The starting design was a 63-residue helical minibinder, modelled against a transcriptional regulator, or possibly one domain of it. Its second helix lay along a largely hydrophobic surface, with the first and third helices touching the margins.

The target sequence: MRTVRGPDGRRYLLVKRSSDASRVRDPKTGDERHFPNDELETVSGESPLETAARAVPEPVRRILVAVPTERSLGLLVDLADRGPLPVVELLGAYDLCESDLHGLLTEFKIAGLVEETTVYGERGYEVTDTAKEGIERLRANE

The starting binder: SKEEDEKEIAEIFKEADEIRKKYGPKATFPVNLFKFVVKTLGIDDPKNVKDLLDDLVERIERQ

Here is the predicted structure of the unmutated complex.
């Protein structure tokens, strides 16, 4: 798969090359189009991932930077769905040692995804509006 | 078949997880972006998915 330029000067992701025309995808909208092969030009020096990254919404980008595993994504989603939650509940619910959980929550906080709070007199965390928006985008993704 | 293609893509995603483990923090965003792009844009041809992963690995190794 390659980044190509259409006759309109826009960059597309080459999905499938056929004998006469190629199916391409707009990295911003996900819409597919067909262009004649002689109207397409390969863009050297830019990967399809770099092309797609230009269109990633900021809340989603923060999650992609900060979340190292599927389990940690599950923790963030759980906080969004059930939060705010105390740290003691997070330790009990996830197979993470205390130092790993602390490190993860610190990275989420630095990324603007969570904030510290008090939950029934105990230390806890809740998600920010940024994290809620990013999770919404990930869930609605088609 | 679509079922075999989906299984093959799942194996490619397992490869991506191994790349994330191998290269540590510098691979986190690239691998997460790869998975997001494949799912978001509906890339369903295993050859295209593998090409994306190979390009990602090359770029991580150049850093």
């Amino acid at each position: 798969m390659r980044t190509v330029r259409g006759p309109d000067g826009r960059r597309y992701l080459l999905v499938k090359r056929s004998s006469d025309a190629s199916r391409v995808r707009d990295p911003k909208t996900g819409d597919e189009r067909h262009f004649p092969n002689d109207e397409l030009e390969t863009v050297s020096g830019e990967s399809p991932l770099e092309t797609a990254a230009r269109a990633v919404p900021e809340p989603v980008r923060r999650i992609l930077v900060a979340v190292p595993t599927e389990r940690s994504l599950g923790l963030l989603v759980d906080l969004a769905d059930r939060g705010p939650l105390p740290v003691v509940e997070l330790l009990g619910a996830y197979d993470l040692c205390e130092s790993d959980l602390h490190g993860l929550l610190t990275e989420f906080k630095i990324a603007g995804l969570v904030e510290e709070t008090t939950v029934y007199g105990e230390r806890g965390y809740e998600v920010t509006d940024t994290a809620k928006e990013g999770i919404e985008r990930l869930r609605a993704n088609e | 078949s679509k079922e075999e293609d989906e299984k093959e893509i799942a194996e490619i995603f397992k490869e991506a997880d191994e790349i994330r483990k191998k290269y540590g923090p510098k691979a986190t965003f690239p691998v997460n972006l790869f998975k997001f792009v494949v799912k978001t844009l509906g890339i369903d041809d295993p050859k295209n998915v593998k090409d994306l992963l190979d390009d990602l690995v090359e770029r991580i190794e150049r850093q």

On binder helix 2, F29, L33, F36 and V37 met a patch that included target L49, A53, V56, V60 and L64, while N32 hydrogen-bonded to the target backbone. Binder K35 and R59 formed salt bridges with target E70 and E50, respectively. All structures and effects on binding were predicted by computer, and none was measured.

Each variant was compared with the baseline, meaning the best design up to that point. Residues belong to the binder unless marked as the target's.

The first variant was R59K on helix 3, where the arginine rested against target S47 and paired with target E50. Predicted binding was essentially unchanged. Lysine kept the salt bridge and lost the serine contact, suggesting that either positive side chain could serve here.

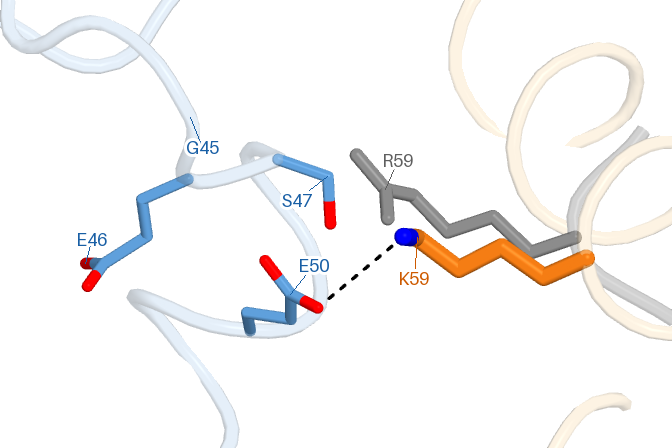
R59K near target S47 and E50, with the old side chain in gray, the new one in orange and target residues in blue. Only one of the repeated predictions is pictured each time, with dashes for its possible hydrogen bonds; a bond that most other predictions lack is treated as absent in the text.

F36S changed the helix 2 phenylalanine that sat among target V56, V60, L64 and L138. The modelled interaction got weaker. No reliable pose emerged, but serine was probably too small and polar to fill that hydrophobic pocket.

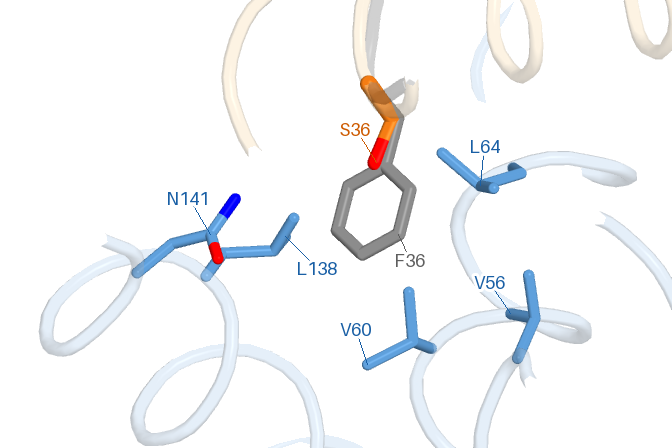
F36S overlaid on the baseline pose, among target V56, V60, L64 and L138.

N32F replaced the asparagine that hydrogen-bonded to the backbone of target L64 and V67. This variant came out behind in the prediction, and its placement was uncertain. A phenyl ring cannot make those bonds, so the position likely needed a polar group despite its greasy surroundings.

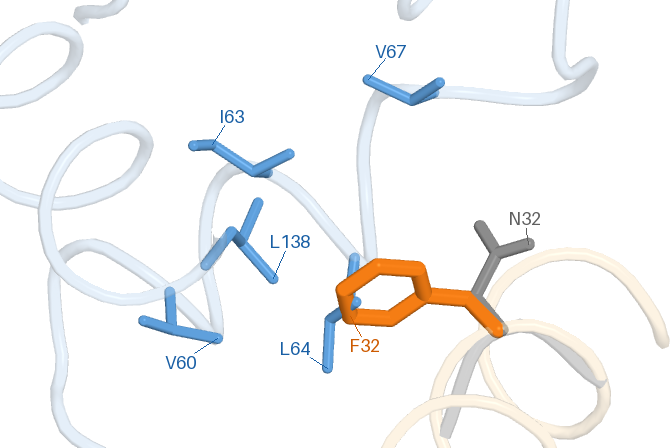
N32F overlaid on the baseline pose, beside target L64 and V67.

In N48V/L56Y, both replacements fell on helix 3, where N48 had touched target M1 and L56 had touched target L49. Predicted binding was greatly reduced, and the new contacts could not be trusted. Tyrosine may have crowded the interface, or valine may have suited the helix poorly, but the two effects could not be separated.

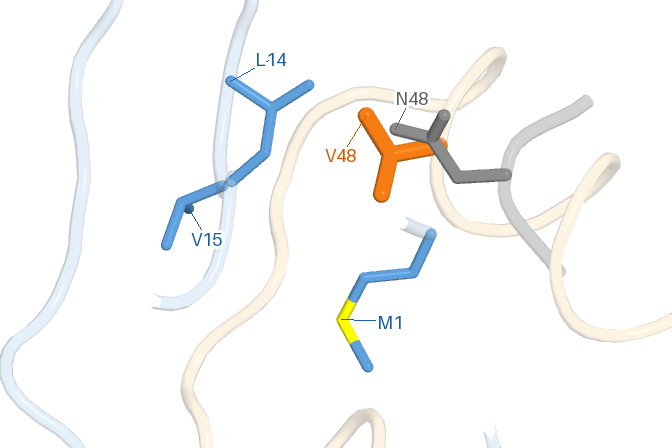
N48V with target M1, L14 and V15.

F29L/F36I exchanged two rings for aliphatic side chains. F29 had lain against target R61, L64 and V65, and F36 had filled the neighboring pocket. The predicted effect was strongly negative, with no dependable pose. Both new residues were still hydrophobic, which suggested that size and shape mattered at one or both sites.

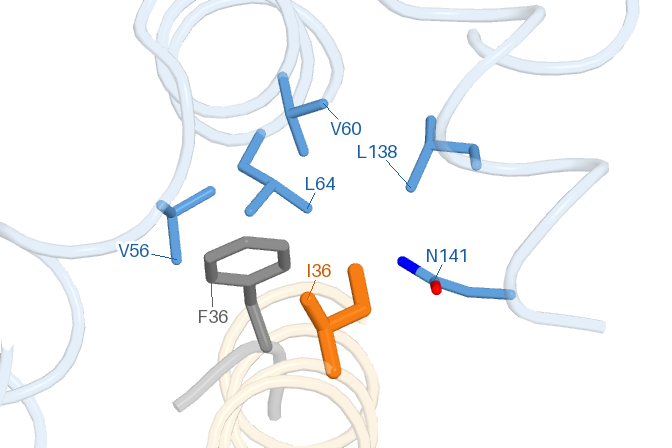
F36I among target V56, V60, L64 and L138.

At the end of helix 2, L41K replaced a leucine that contacted target L13 and R25 and made a backbone hydrogen bond to the latter. The modelled interaction became much weaker, and the binder could not be placed reliably. A positive charge beside the target's arginine may have been unfavorable, as may the loss of leucine's compact shape.

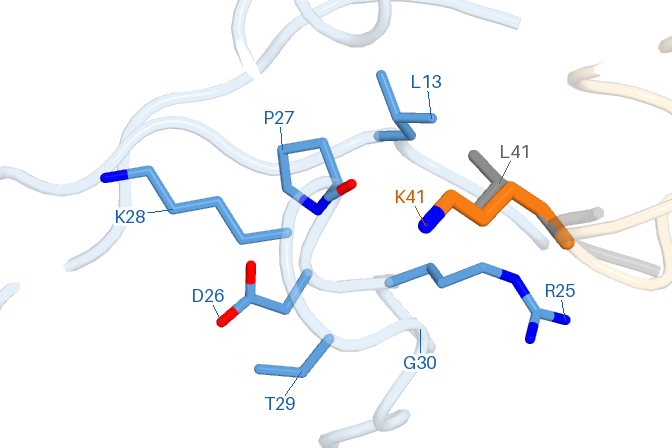
L41K overlaid on the baseline pose, near target L13, R25 and P27.

D55S shortened the helix 3 side chain that hydrogen-bonded to target S47. It came out about level in the prediction. The serine only grazed target S47 and L49, and the binder shifted, drawing T28 away from target P68 and R59 away from target S47. The hydrogen bond therefore seemed dispensable in this setting.

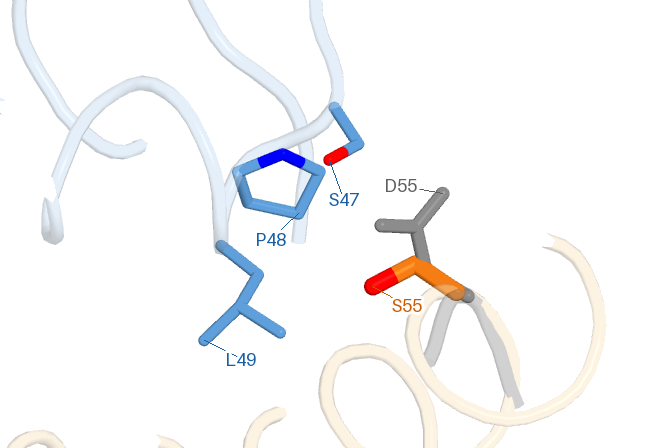
D55S near target S47 and L49, with the old binder overlaid on the new pose.

F29V/L41F shrank the residue facing target R61, L64 and V65 and enlarged the one beside target L13 and R25. Predicted binding fell sharply. With no trustworthy pose to inspect, lost packing at position 29 and a poor fit at position 41 were both plausible causes.

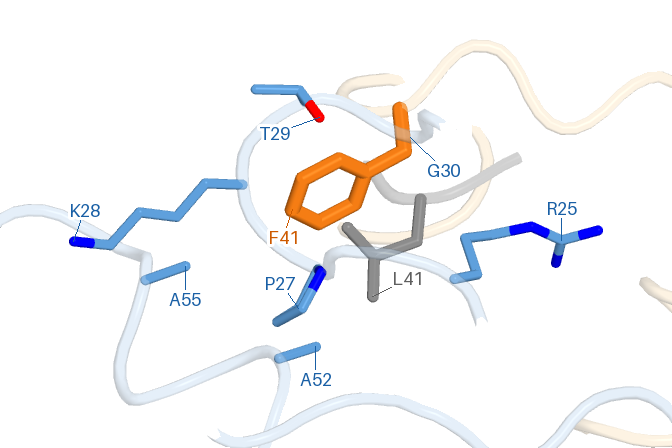
L41F near target R25, P27 and A52.

L52Y/R59V altered a helix 3 leucine nestled against target M1, P48 and L49, along with the arginine paired with target E50. The predicted effect was negative, and the arrangement of the complex was unclear. Tyrosine may have been too bulky, and valine could not form the salt bridge, though neither was tested alone.

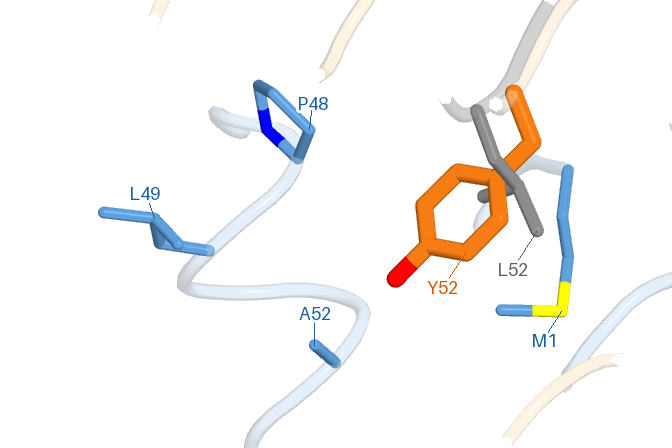
L52Y beside target M1, P48 and L49.

Next came L33K/K39Q on helix 2. L33 had covered target L49 and A53, whereas K39 only brushed target N141. The variant fell far behind in the prediction and gave no credible pose. Burying a charge at position 33 seemed the likelier cause, although K39Q could have contributed.

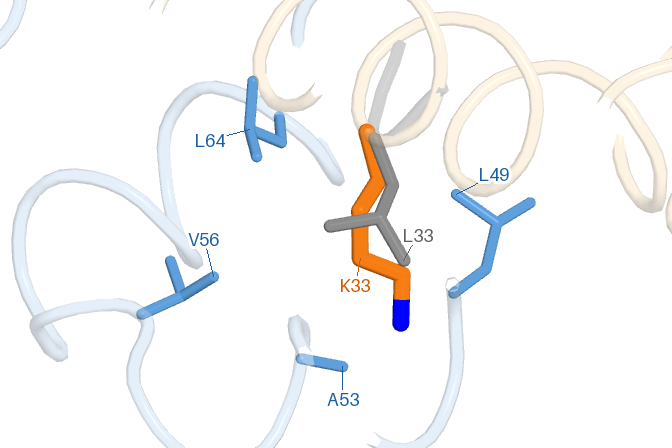
L33K overlaid on the baseline pose, among target L49, A53 and V56.

N48F put a ring in place of the asparagine next to target M1. The modelled interaction stayed about as strong as before. Phenylalanine reached target L14 and V15, while I43 lost contact with target M1 and L52 with target L49, so gains and losses may have cancelled. The starting design remained the baseline.

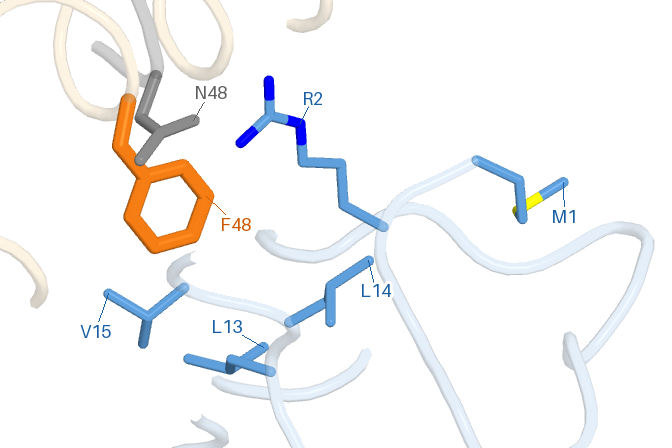
N48F with target M1, L14 and V15.

F36Y added a hydroxyl to the ring seated among target V56, V60, L64 and L138. Predicted binding was greatly improved, and this variant became the baseline. Tyrosine kept the same partners, while T28 loosened from target P68 and D55 lost its hydrogen bond to target S47. These contacts did not explain the gain, though the slightly longer aromatic side chain may have fitted the pocket better.

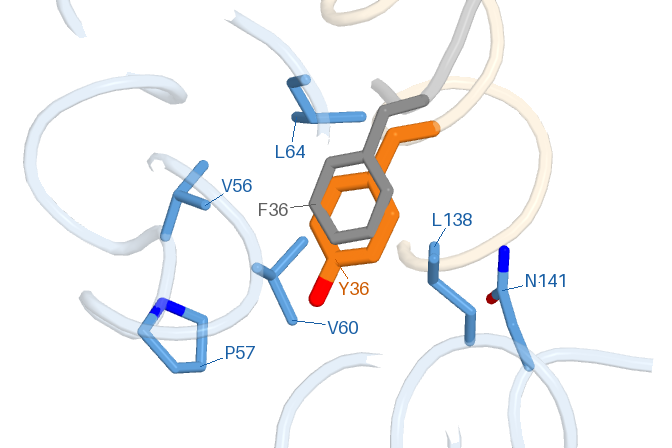
F36Y among target V56, P57, V60, L64 and L138.

On that background, R20I/Y36R replaced the pocket tyrosine and a helix 1 arginine, which by then formed a salt bridge with target E70. The predicted effect was heavily negative. The binder adopted a different pose, with I20 making no consistent contact and R36 pairing with target E142. The hydrophobic pocket probably suited a charge poorly, and losing the R20 salt bridge may have added to the cost.

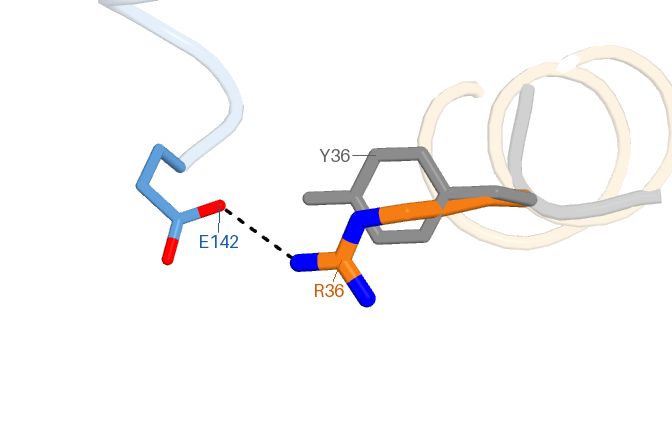
Y36R and target E142, with the old binder overlaid on the new pose.

T28F/K50R changed a helix 2 threonine that skimmed target L64, V65, V67 and P68, and a helix 3 lysine with no regular partner on the target. The pair came out ahead in the prediction, and both replacements were carried forward. F28 settled against target V67 and P68, while R50 made no lasting contact. Elsewhere, D55 regained its bond to target S47, and L56 eased away from target L49. The ring's added packing was the likelier source of the gain, but no variant isolated it.

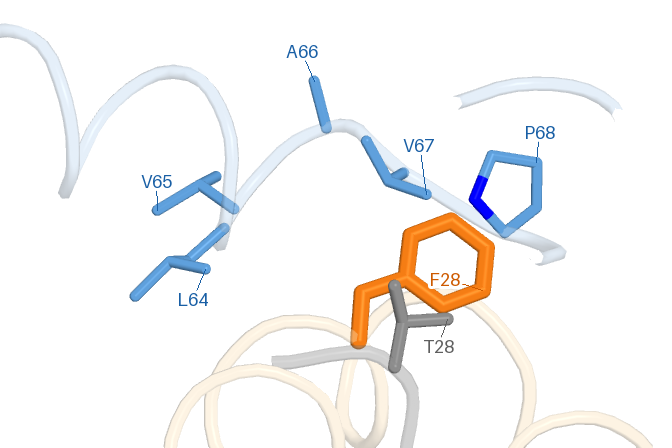
T28F beside target V65, V67 and P68.

Y36S then took the ring out of the pocket lined by target V56, V60, L64 and L138. The modelled interaction got far weaker, leaving no well-defined pose. Even with F28 present, the interface apparently depended on a large aromatic residue at position 36.

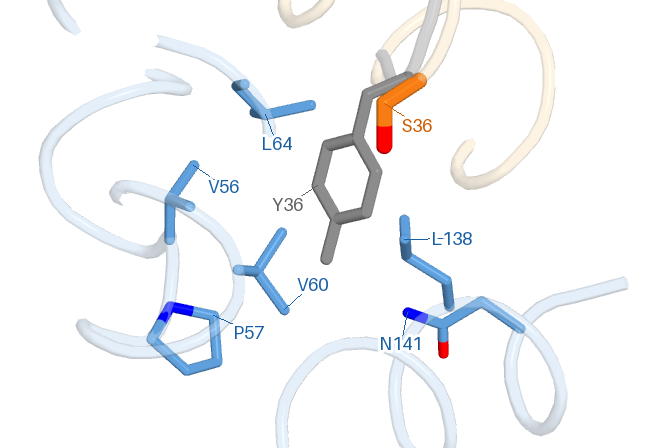
Y36S overlaid on the baseline pose, among target V56, V60, L64 and L138.

R20E/L33I reversed the charge of an arginine that engaged target P68, T69 and E70, and reshaped the leucine over target L49 and A53. Predicted binding was much reduced, and the binder's position was uncertain. Glutamate may have repelled target E70, while isoleucine, which branches closer to the backbone, may have fitted less well than leucine.

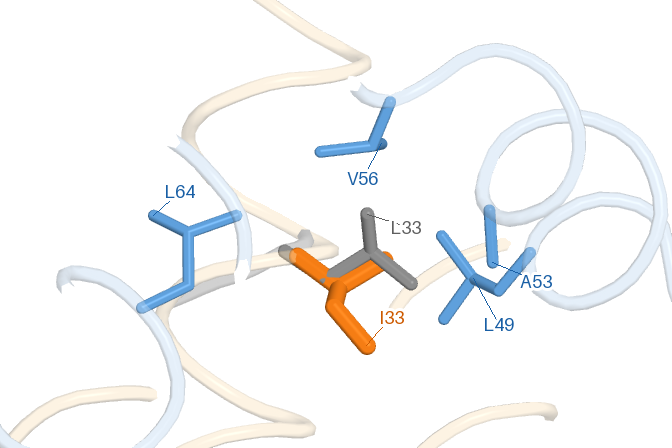
L33I overlaid on the baseline pose, near target L49, A53 and V56.

L33G/L41F removed the side chain covering target L49 and A53 and enlarged L41, which in this baseline leaned on target P27 and bonded through its backbone to target R25. The variant trailed far behind in the prediction, with no reliable contacts to read. Glycine probably left a cavity and loosened the helix, but L41F had also appeared in an earlier large loss and may have shared responsibility.

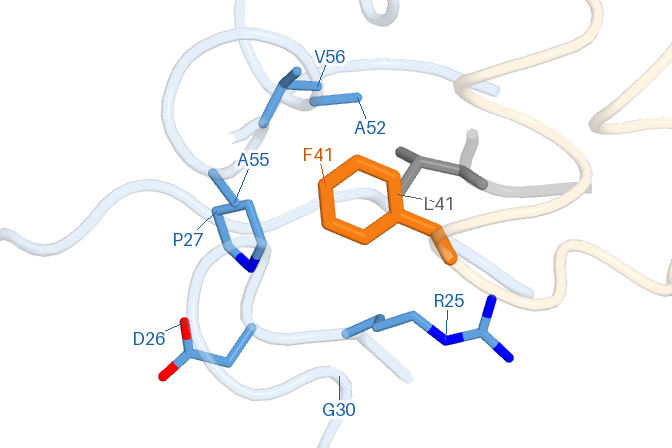
L41F near target R25, P27 and A55.

L56A/R59Q trimmed a leucine only lightly touching target L49 and neutralized the arginine that hydrogen-bonded to target S47 and paired with target E50. The modelled interaction got much stronger, making this the baseline. Both new residues made only glancing contacts. However, D55 now lay against target L49 and hydrogen-bonded to its backbone, and R62 took over the salt bridge to target E50, while L52 lost contact with target P68. Smaller side chains may have let helix 3 seat itself better, though each replacement's share was unknown.

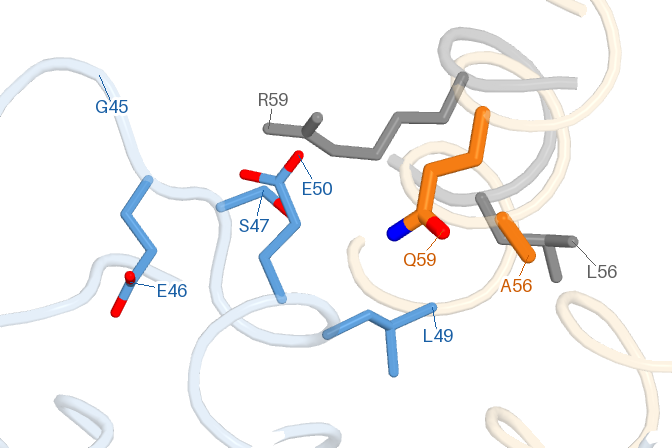
L56A/R59Q near target S47, L49 and E50.

The best design overall thus carried T28F/F36Y/K50R/L56A/R59Q. It came out far ahead of the start in the prediction, with a confidently modelled interface.

Its sequence: SKEEDEKEIAEIFKEADEIRKKYGPKAFFPVNLFKYVVKTLGIDDPKNVRDLLDDAVEQIERQ

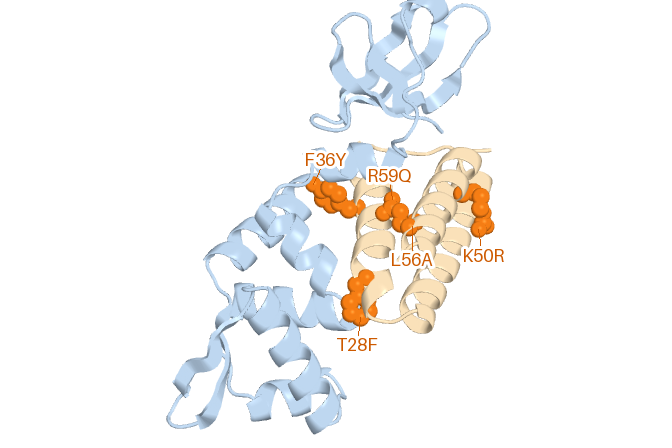
The whole final complex, with the target in pale blue, the binder in pale orange and side chains that differ from the start as orange spheres.

Against this target, the predictions favored an interface carried by binder helix 2. Position 36 called for an aromatic ring in the pocket of target V56, V60, L64 and L138, with tyrosine the best residue tried. They also favored asparagine at 32, bonding to the target backbone, and leucine at 41. Phenylalanines at 28 and 29 and leucine at 33 completed the hydrophobic face, although the evidence for these came only from paired replacements.

At the margins, the favored design kept R20 and K35 against target E70 and R62 against target E50, with alanine at 56 and glutamine at 59 together on helix 3. Positions 48 and 55 tolerated some change. The predictions argued against small or charged residues in the hydrophobic center, a phenyl ring in place of N32, and lysine at 41. Less certainly, they also disfavored phenylalanine at 41, tyrosine at 52 or 56, and an acidic residue at 20.